Side-chain swaps in a minibinder against a BON domain-containing protein

The site on this BON domain-containing protein, from sulfur-oxidizing symbionts, is largely helical and mixes aromatic and aliphatic side chains with small hydroxyl-bearing residues and charges. The chemical problem is to cover the nonpolar surface while leaving each polar group a partner or access to water. All structures and outcomes here come from computation, not measurement.

Target sequence: MDDSQIEIEAIGIMNDHPEIDEVAQTSPISHNRQLLLIGQTSNMEAARRYAKMVAAIPNVRAVFNEVEQGAHASFGDRTSDAYMTTKVKLSLTGMDIEGFDITRVNVSTFLDRVYLMGLVTRKEAAAVTNRVRGISGVKKVIDIFEYIDG

Starting minibinder: HITQKEREYWMKVIRDVHRDFLMEVKRQMGDRMSPKIFKLIKDVKKAYQKVLDFLSDPESSDLDELLQLFDDFHEARMKLVDEVDKENQ

Backbone model:
Amino acid sequence: MDDSQIEIEAIGIMNDHPEIDEVAQTSPISHNRQLLLIGQTSNMEAARRYAKMVAAIPNVRAVFNEVEQGAHASFGDRTSDAYMTTKVKLSLTGMDIEGFDITRVNVSTFLDRVYLMGLVTRKEAAAVTNRVRGISGVKKVIDIFEYIDG
Amino acid sequence: HITQKEREYWMKVIRDVHRDFLMEVKRQMGDRMSPKIFKLIKDVKKAYQKVLDFLSDPESSDLDELLQLFDDFHEARMKLVDEVDKENQ
């Protein structure tokens, strides 16, 4: 089962549980079958229940529950998150690391928190994380890399 | 310094961002597109097209210029967000 199918099943579980859906807004992001949950909820128990259910999806290797307690993200917040994601990707394009390719790093954002996934060396992970922490407006960096090294 | 693979990746990202943004504007405004909203949508489309034109041109490779064009696109979108929020309270 590939990452797209895992994401589809995670969305389906949310659709099947309106009691969770009405208090939580989450985005499931799967990379190499590691499932990241980002978003916000007014009820953290609902978010924990959702994380438990999606952990049972076939071939999910791990669930990283990064859902935060908070109010719904505004239209401006969501627009600013999309901008932050692209700004991070552009900043990483300029990195001078032999063999590095931005397409190996998955970048997601929520309310100025940046989530990094991908298949990278430890040197690449350290460099990427340090670069992203230095970008104006980033509040927190969460790195969920898998190491391919070395 | 921008590879063709990177250009294609960013063009896809920017198209998705633009499409999703305009769909959300339509969702919030419905049939109530004021002349001011319509003008701001045009401003966003102009800024978006400049980003695409840069990415489509293999001679355009200055990352600072690309960043500025993306900042302009973001500023145009936030002006529209502010007006949408104002008109919806």

The binder lays its first and third helices along a stretch of the target that runs from Phe75 and Thr79, past Tyr83, to Leu90 and Thr93, with Asp101 nearby. Each candidate is made from the best design so far and compared with it.

1. The predicted binding outcome for H74R, against the starting design, is a large loss. Binder His74, in the third helix, rests against target Ser80 and Tyr83, and with arginine there the binder cannot be placed reliably. A compact ring may fit where a long, charged chain does not, though there are no new contacts to confirm this. His74 stays.

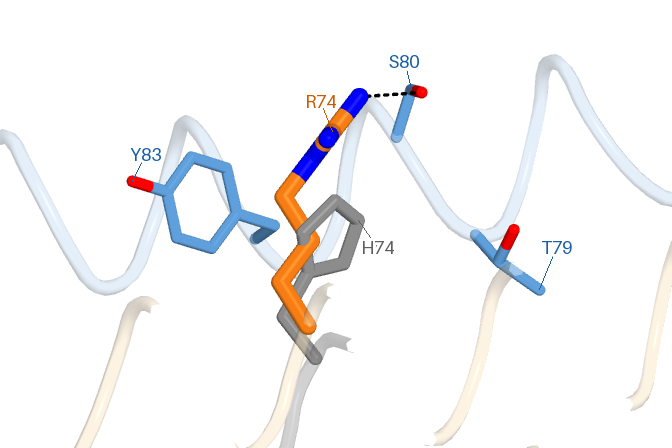
H74R is shown with the old side chain in gray, the new one in orange, and target Thr79, Ser80 and Tyr83 in blue. Dashes in these pictures mark polar contacts in a single prediction; the text follows the consensus of the predictions, so the two can differ.

2. Note: R77L is expected to weaken the complex greatly. Binder Arg77, a turn further along the third helix, lies against target Thr79, whereas the leucine variant yields no trustworthy arrangement of the two proteins. Leucine may lack the reach or the polar tip that this spot needs, and the swap is dropped.

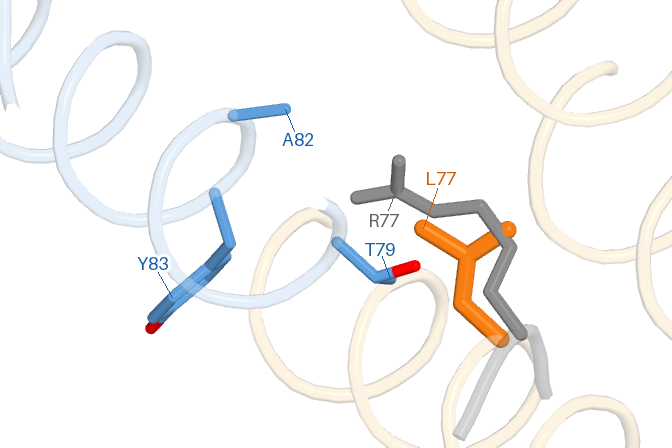
R77L is shown with target Thr79, Ala82 and Tyr83.

3. V81W is computed to be unfavorable for binding. Binder Val81, in the third helix, touches target Phe75 and Thr79, but tryptophan keeps only Phe75. The salt bridge from binder Glu24 to target Arg78 also goes, as do the contacts of binder Val25 with target Phe75 and binder Arg77 with target Thr79. The bulky indole seems to wedge its neighbours away, so valine remains.

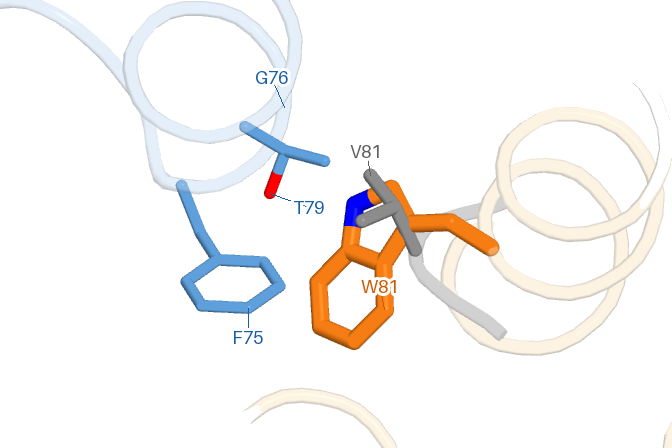
V81W is shown with target Phe75, Gly76 and Thr79.

4. Following K5L, the complex shows essentially unchanged predicted binding. Binder Lys5, in the first helix, forms a salt bridge with target Asp101, while leucine finds no lasting contact. The ion pair apparently adds little, as is common where water competes for the charges. The swap is not kept.

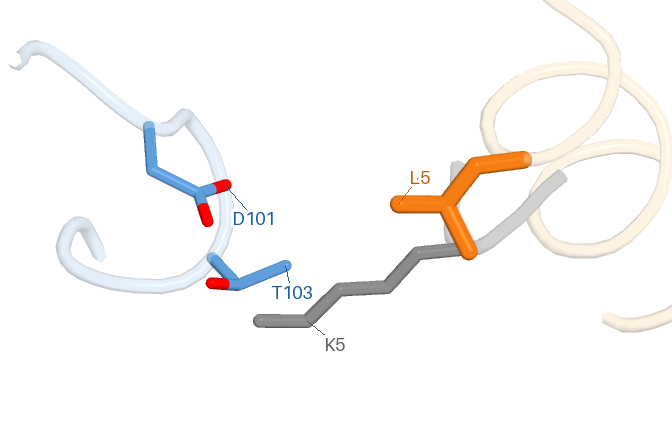
K5L is shown with target Asp101 and Thr103.

5. For H74K, the modelled outcome relative to the best design so far is a large loss. The binder gives up the ring that meets target Ser80 and Tyr83, and no dependable bound structure emerges. Lysine and arginine fare alike, which suggests that this position tolerates long, positive side chains poorly. Histidine is retained.

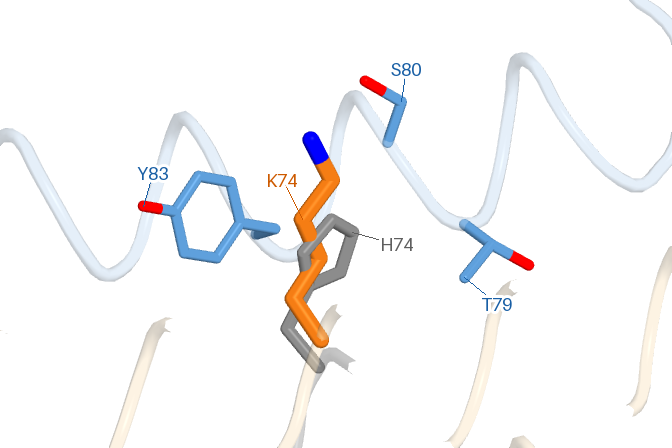
H74K is shown with target Thr79, Ser80 and Tyr83.

6. Note: R77Y is expected to weaken the complex. Tyrosine keeps arginine's contact with target Thr79, and binder Phe70 now reaches target Lys87. In the binder's first helix, however, Phe21 and Val25 lose target Phe75, and Glu24 loses its salt bridge to target Arg78. The rigid ring may disturb how the two helices sit together on the target. Arg77 stays.

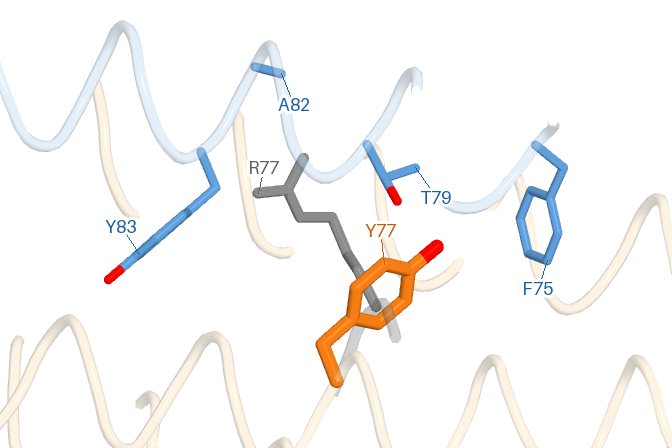
R77Y is shown with target Phe75, Thr79, Ala82 and Tyr83.

7. L67I has no clear effect on computed binding. Either isomer at this third-helix position touches target Leu90, and with isoleucine, binder Leu63 also settles against that residue. Similar size and hydrophobicity probably make the two interchangeable here. The swap is left out.

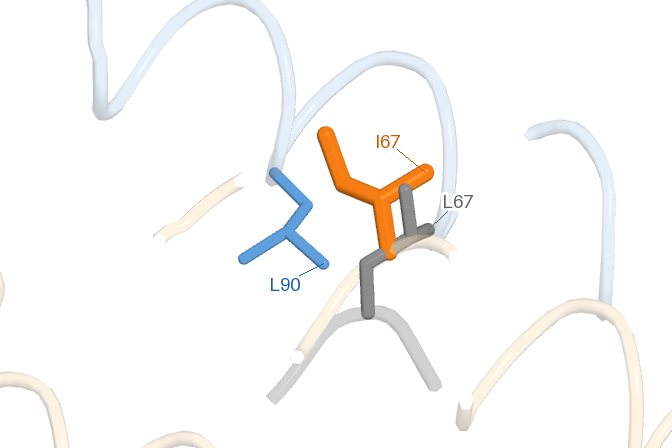
L67I is shown with target Leu90.

8. Following F21L, the modelled complex shows impaired binding. Binder Phe21, in the first helix, spans target Phe75 and Thr79, while leucine reaches only Phe75. The smaller side chain likely covers this patch less completely, so phenylalanine remains.

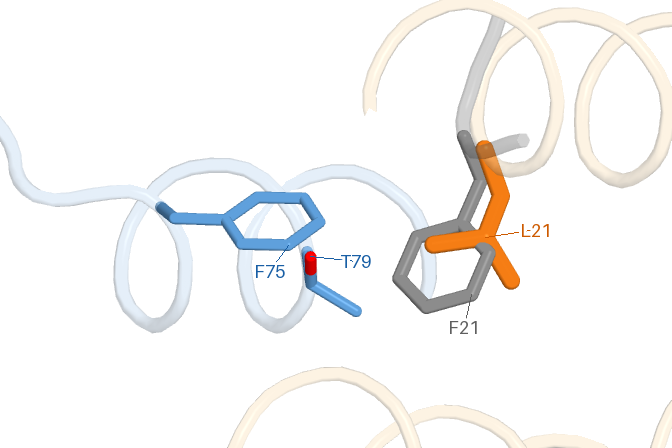
F21L is shown with target Phe75 and Thr79.

9. The predicted outcome for M78F, compared with the best design so far, is a wash. Binder Met78, in the third helix, contacts target Thr79, and phenylalanine keeps that contact while extending over Gly76. There appears to be room for a ring but little reward for it. The starting design still stands.

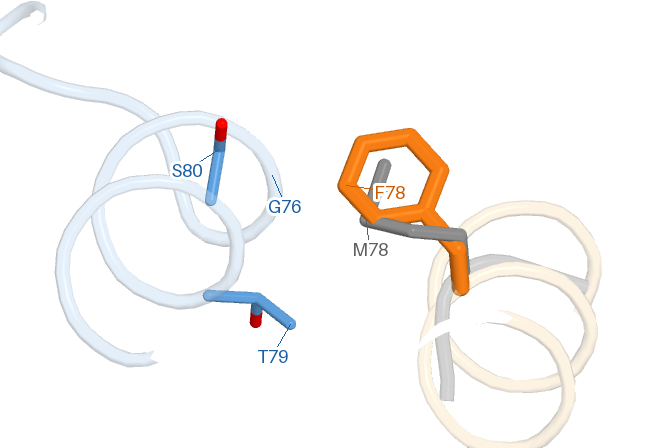
M78F is shown with target Gly76, Thr79 and Ser80.

10. Note: L63K is expected to strengthen the complex. Binder Leu63, early in the third helix, only grazes target Leu90, Thr93 and Gly94, and lysine just brushes Thr93. Elsewhere, binder Val13 gains a contact with target Lys89. These small changes do not clearly explain the gain, although a polar side chain may suit this rim position better. L63K is carried forward.

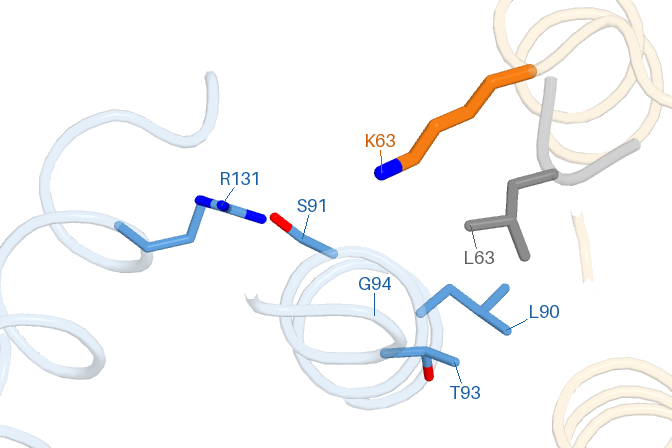
L63K is shown with target Leu90, Ser91, Thr93, Gly94 and Arg131.

11. V81M is predicted to be strongly unfavorable. Where binder Val81 sits against target Phe75 and Thr79, methionine leaves the binder without a credible placement. Both larger residues tried here do worse, which points to a tight space suited to a short, branched side chain. Valine is retained.

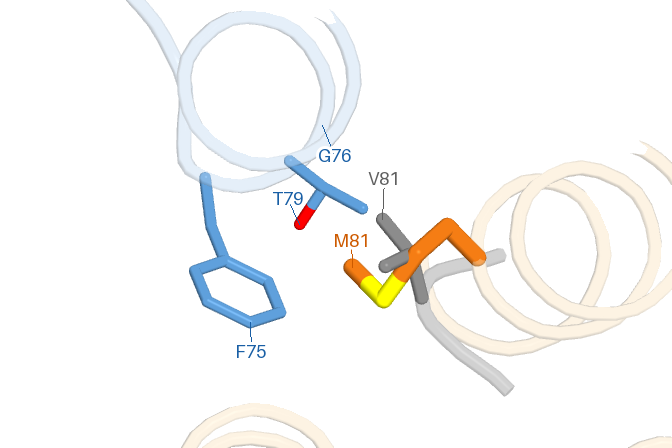
V81M is shown with target Phe75, Gly76 and Thr79.

12. Following F70V, the complex shows improved predicted binding. Binder Phe70, in the third helix, meets target Tyr83 and Thr86 in the starting design but leans on Leu90 in the best design so far. Valine contacts Tyr83 instead, while binder Arg77 loses its contact with target Thr79. A smaller residue may let the helix seat more comfortably, though the contacts alone do not show this. F70V joins L63K.

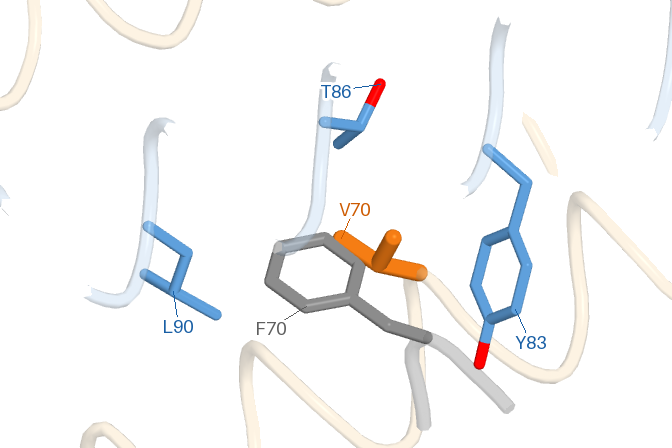
F70V is shown with target Tyr83, Thr86 and Leu90.

13. The computed outcome for W10M, with L63K+F70V as the point of comparison, is a gain. Binder Trp10, in the first helix, touches target Thr86, Lys89 and Leu90 and hydrogen-bonds to Thr93. Methionine gives up that bond and the Thr86 contact, fitting against Lys89, Leu90 and Thr93. Binder Ile2 now reaches target Thr93, and binder Lys63 lies along target Leu90 and hydrogen-bonds to its backbone. The slimmer, flexible chain plausibly lets these neighbours close in. W10M is carried forward.

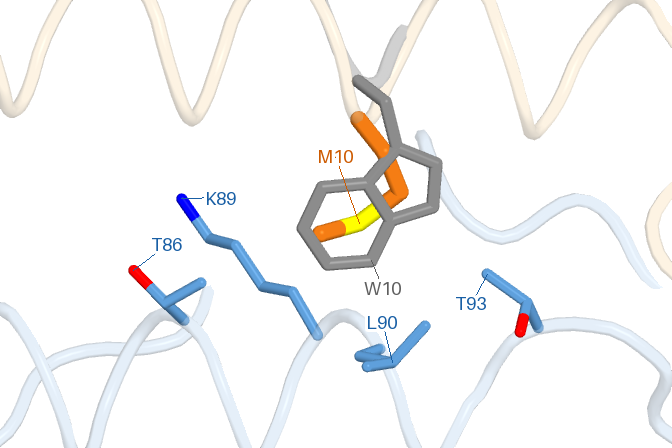
W10M is shown with target Thr86, Lys89, Leu90 and Thr93.

14. Note: V70D is expected to leave binding about the same. Binder Val70 now touches target Tyr83 and Thr86, whereas aspartate meets Tyr83 and Leu90 and hydrogen-bonds to Thr86. Binder Lys5 gains packing against target Asp101 and Thr103, as does binder Glu6 against Asp101. In exchange, binder Met10 loses target Thr93, and binder Lys63 loses its packing and hydrogen bond with target Leu90. The changes seem to cancel, with the threonine hydroxyl perhaps helping to accommodate the charge. Val70 stays.

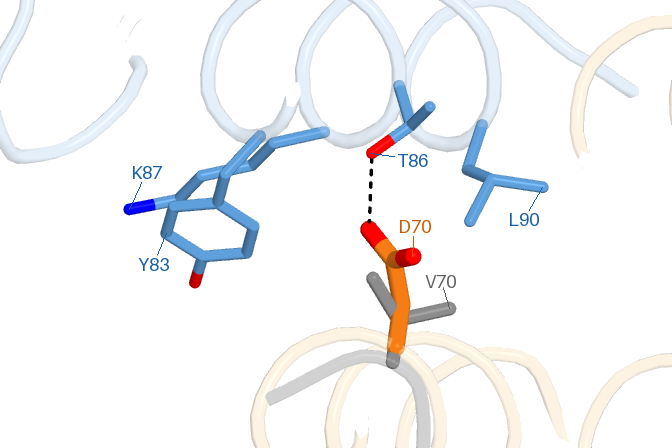
V70D is shown with target Tyr83, Thr86, Lys87 and Leu90.

15. I2M makes no appreciable difference to modelled binding. Binder Ile2, in the loop before the first helix, touches target Thr93, and methionine does the same. This peripheral contact seems indifferent to which of the two nonpolar shapes supplies it. The swap is not kept.

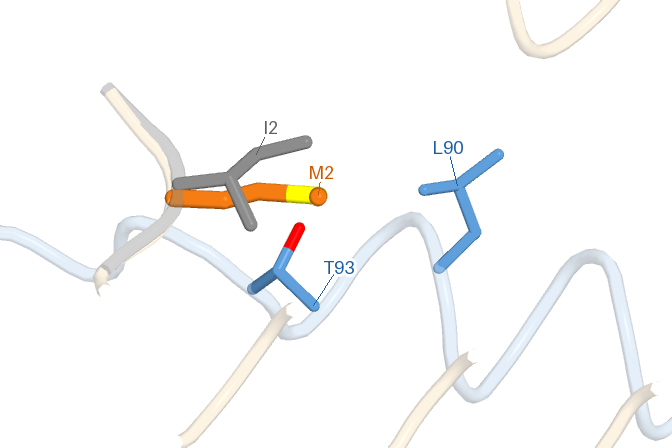
I2M is shown with target Leu90 and Thr93.

16. Following E6D, predicted binding is about unchanged. Like binder Glu6 in the first helix, aspartate rests on target Thr93 and hydrogen-bonds to the backbone of Gly94. Binder Val13 gains target Thr86, while binder Ile2 loses target Thr93. The shorter acid appears to do the same job, and Glu6 remains.

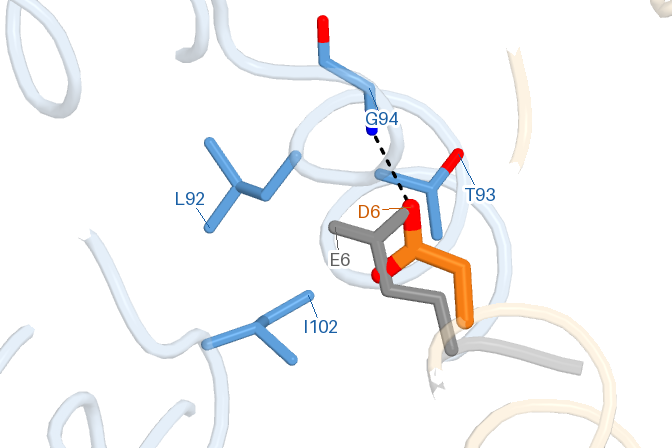
E6D is shown with target Leu92, Thr93, Gly94 and Ile102.

The best design overall is L63K+F70V+W10M. It is predicted to bind far better than the starting design, and its interface is modelled with confidence.

Final sequence: HITQKEREYMMKVIRDVHRDFLMEVKRQMGDRMSPKIFKLIKDVKKAYQKVLDFLSDPESSDKDELLQLVDDFHEARMKLVDEVDKENQ

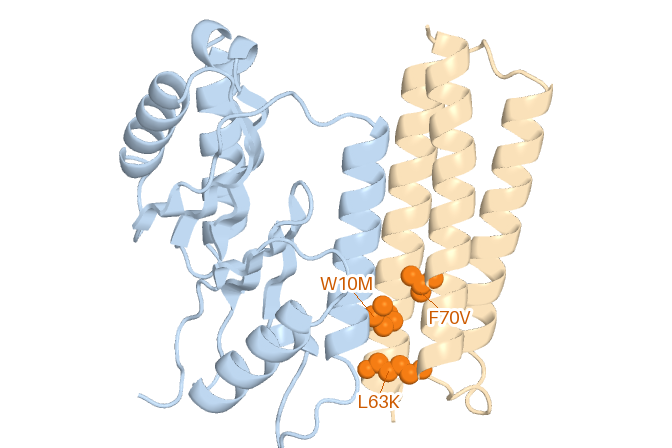
The whole final complex is shown with the target in pale blue, the binder in pale orange, and the side chains changed by L63K+F70V+W10M as orange spheres.

The predictions favor a binder that closely surrounds target Phe75 and Thr79. That means an aromatic ring at binder position 21, a small branched residue at 81 and arginine at 77, with binder Val25, Gln28 and Val84 adding cover and Glu24 pairing with target Arg78. Around target Tyr83, they favor histidine at binder position 74 and a side chain smaller than phenylalanine at 70, where valine and aspartate fare alike, alongside the hydrogen bond from binder Asp71. Near target Leu90 and Thr93, they favor flexible methionine over tryptophan at binder position 10 and lysine over leucine at 63.

Binder positions 2, 5, 6, 67 and 78 tolerate the swaps tried without a predicted benefit. The changes the predictions advise against are long, positive side chains at 74, leucine or tyrosine at 77, extra bulk at 81, and trimming the ring at 21 to leucine.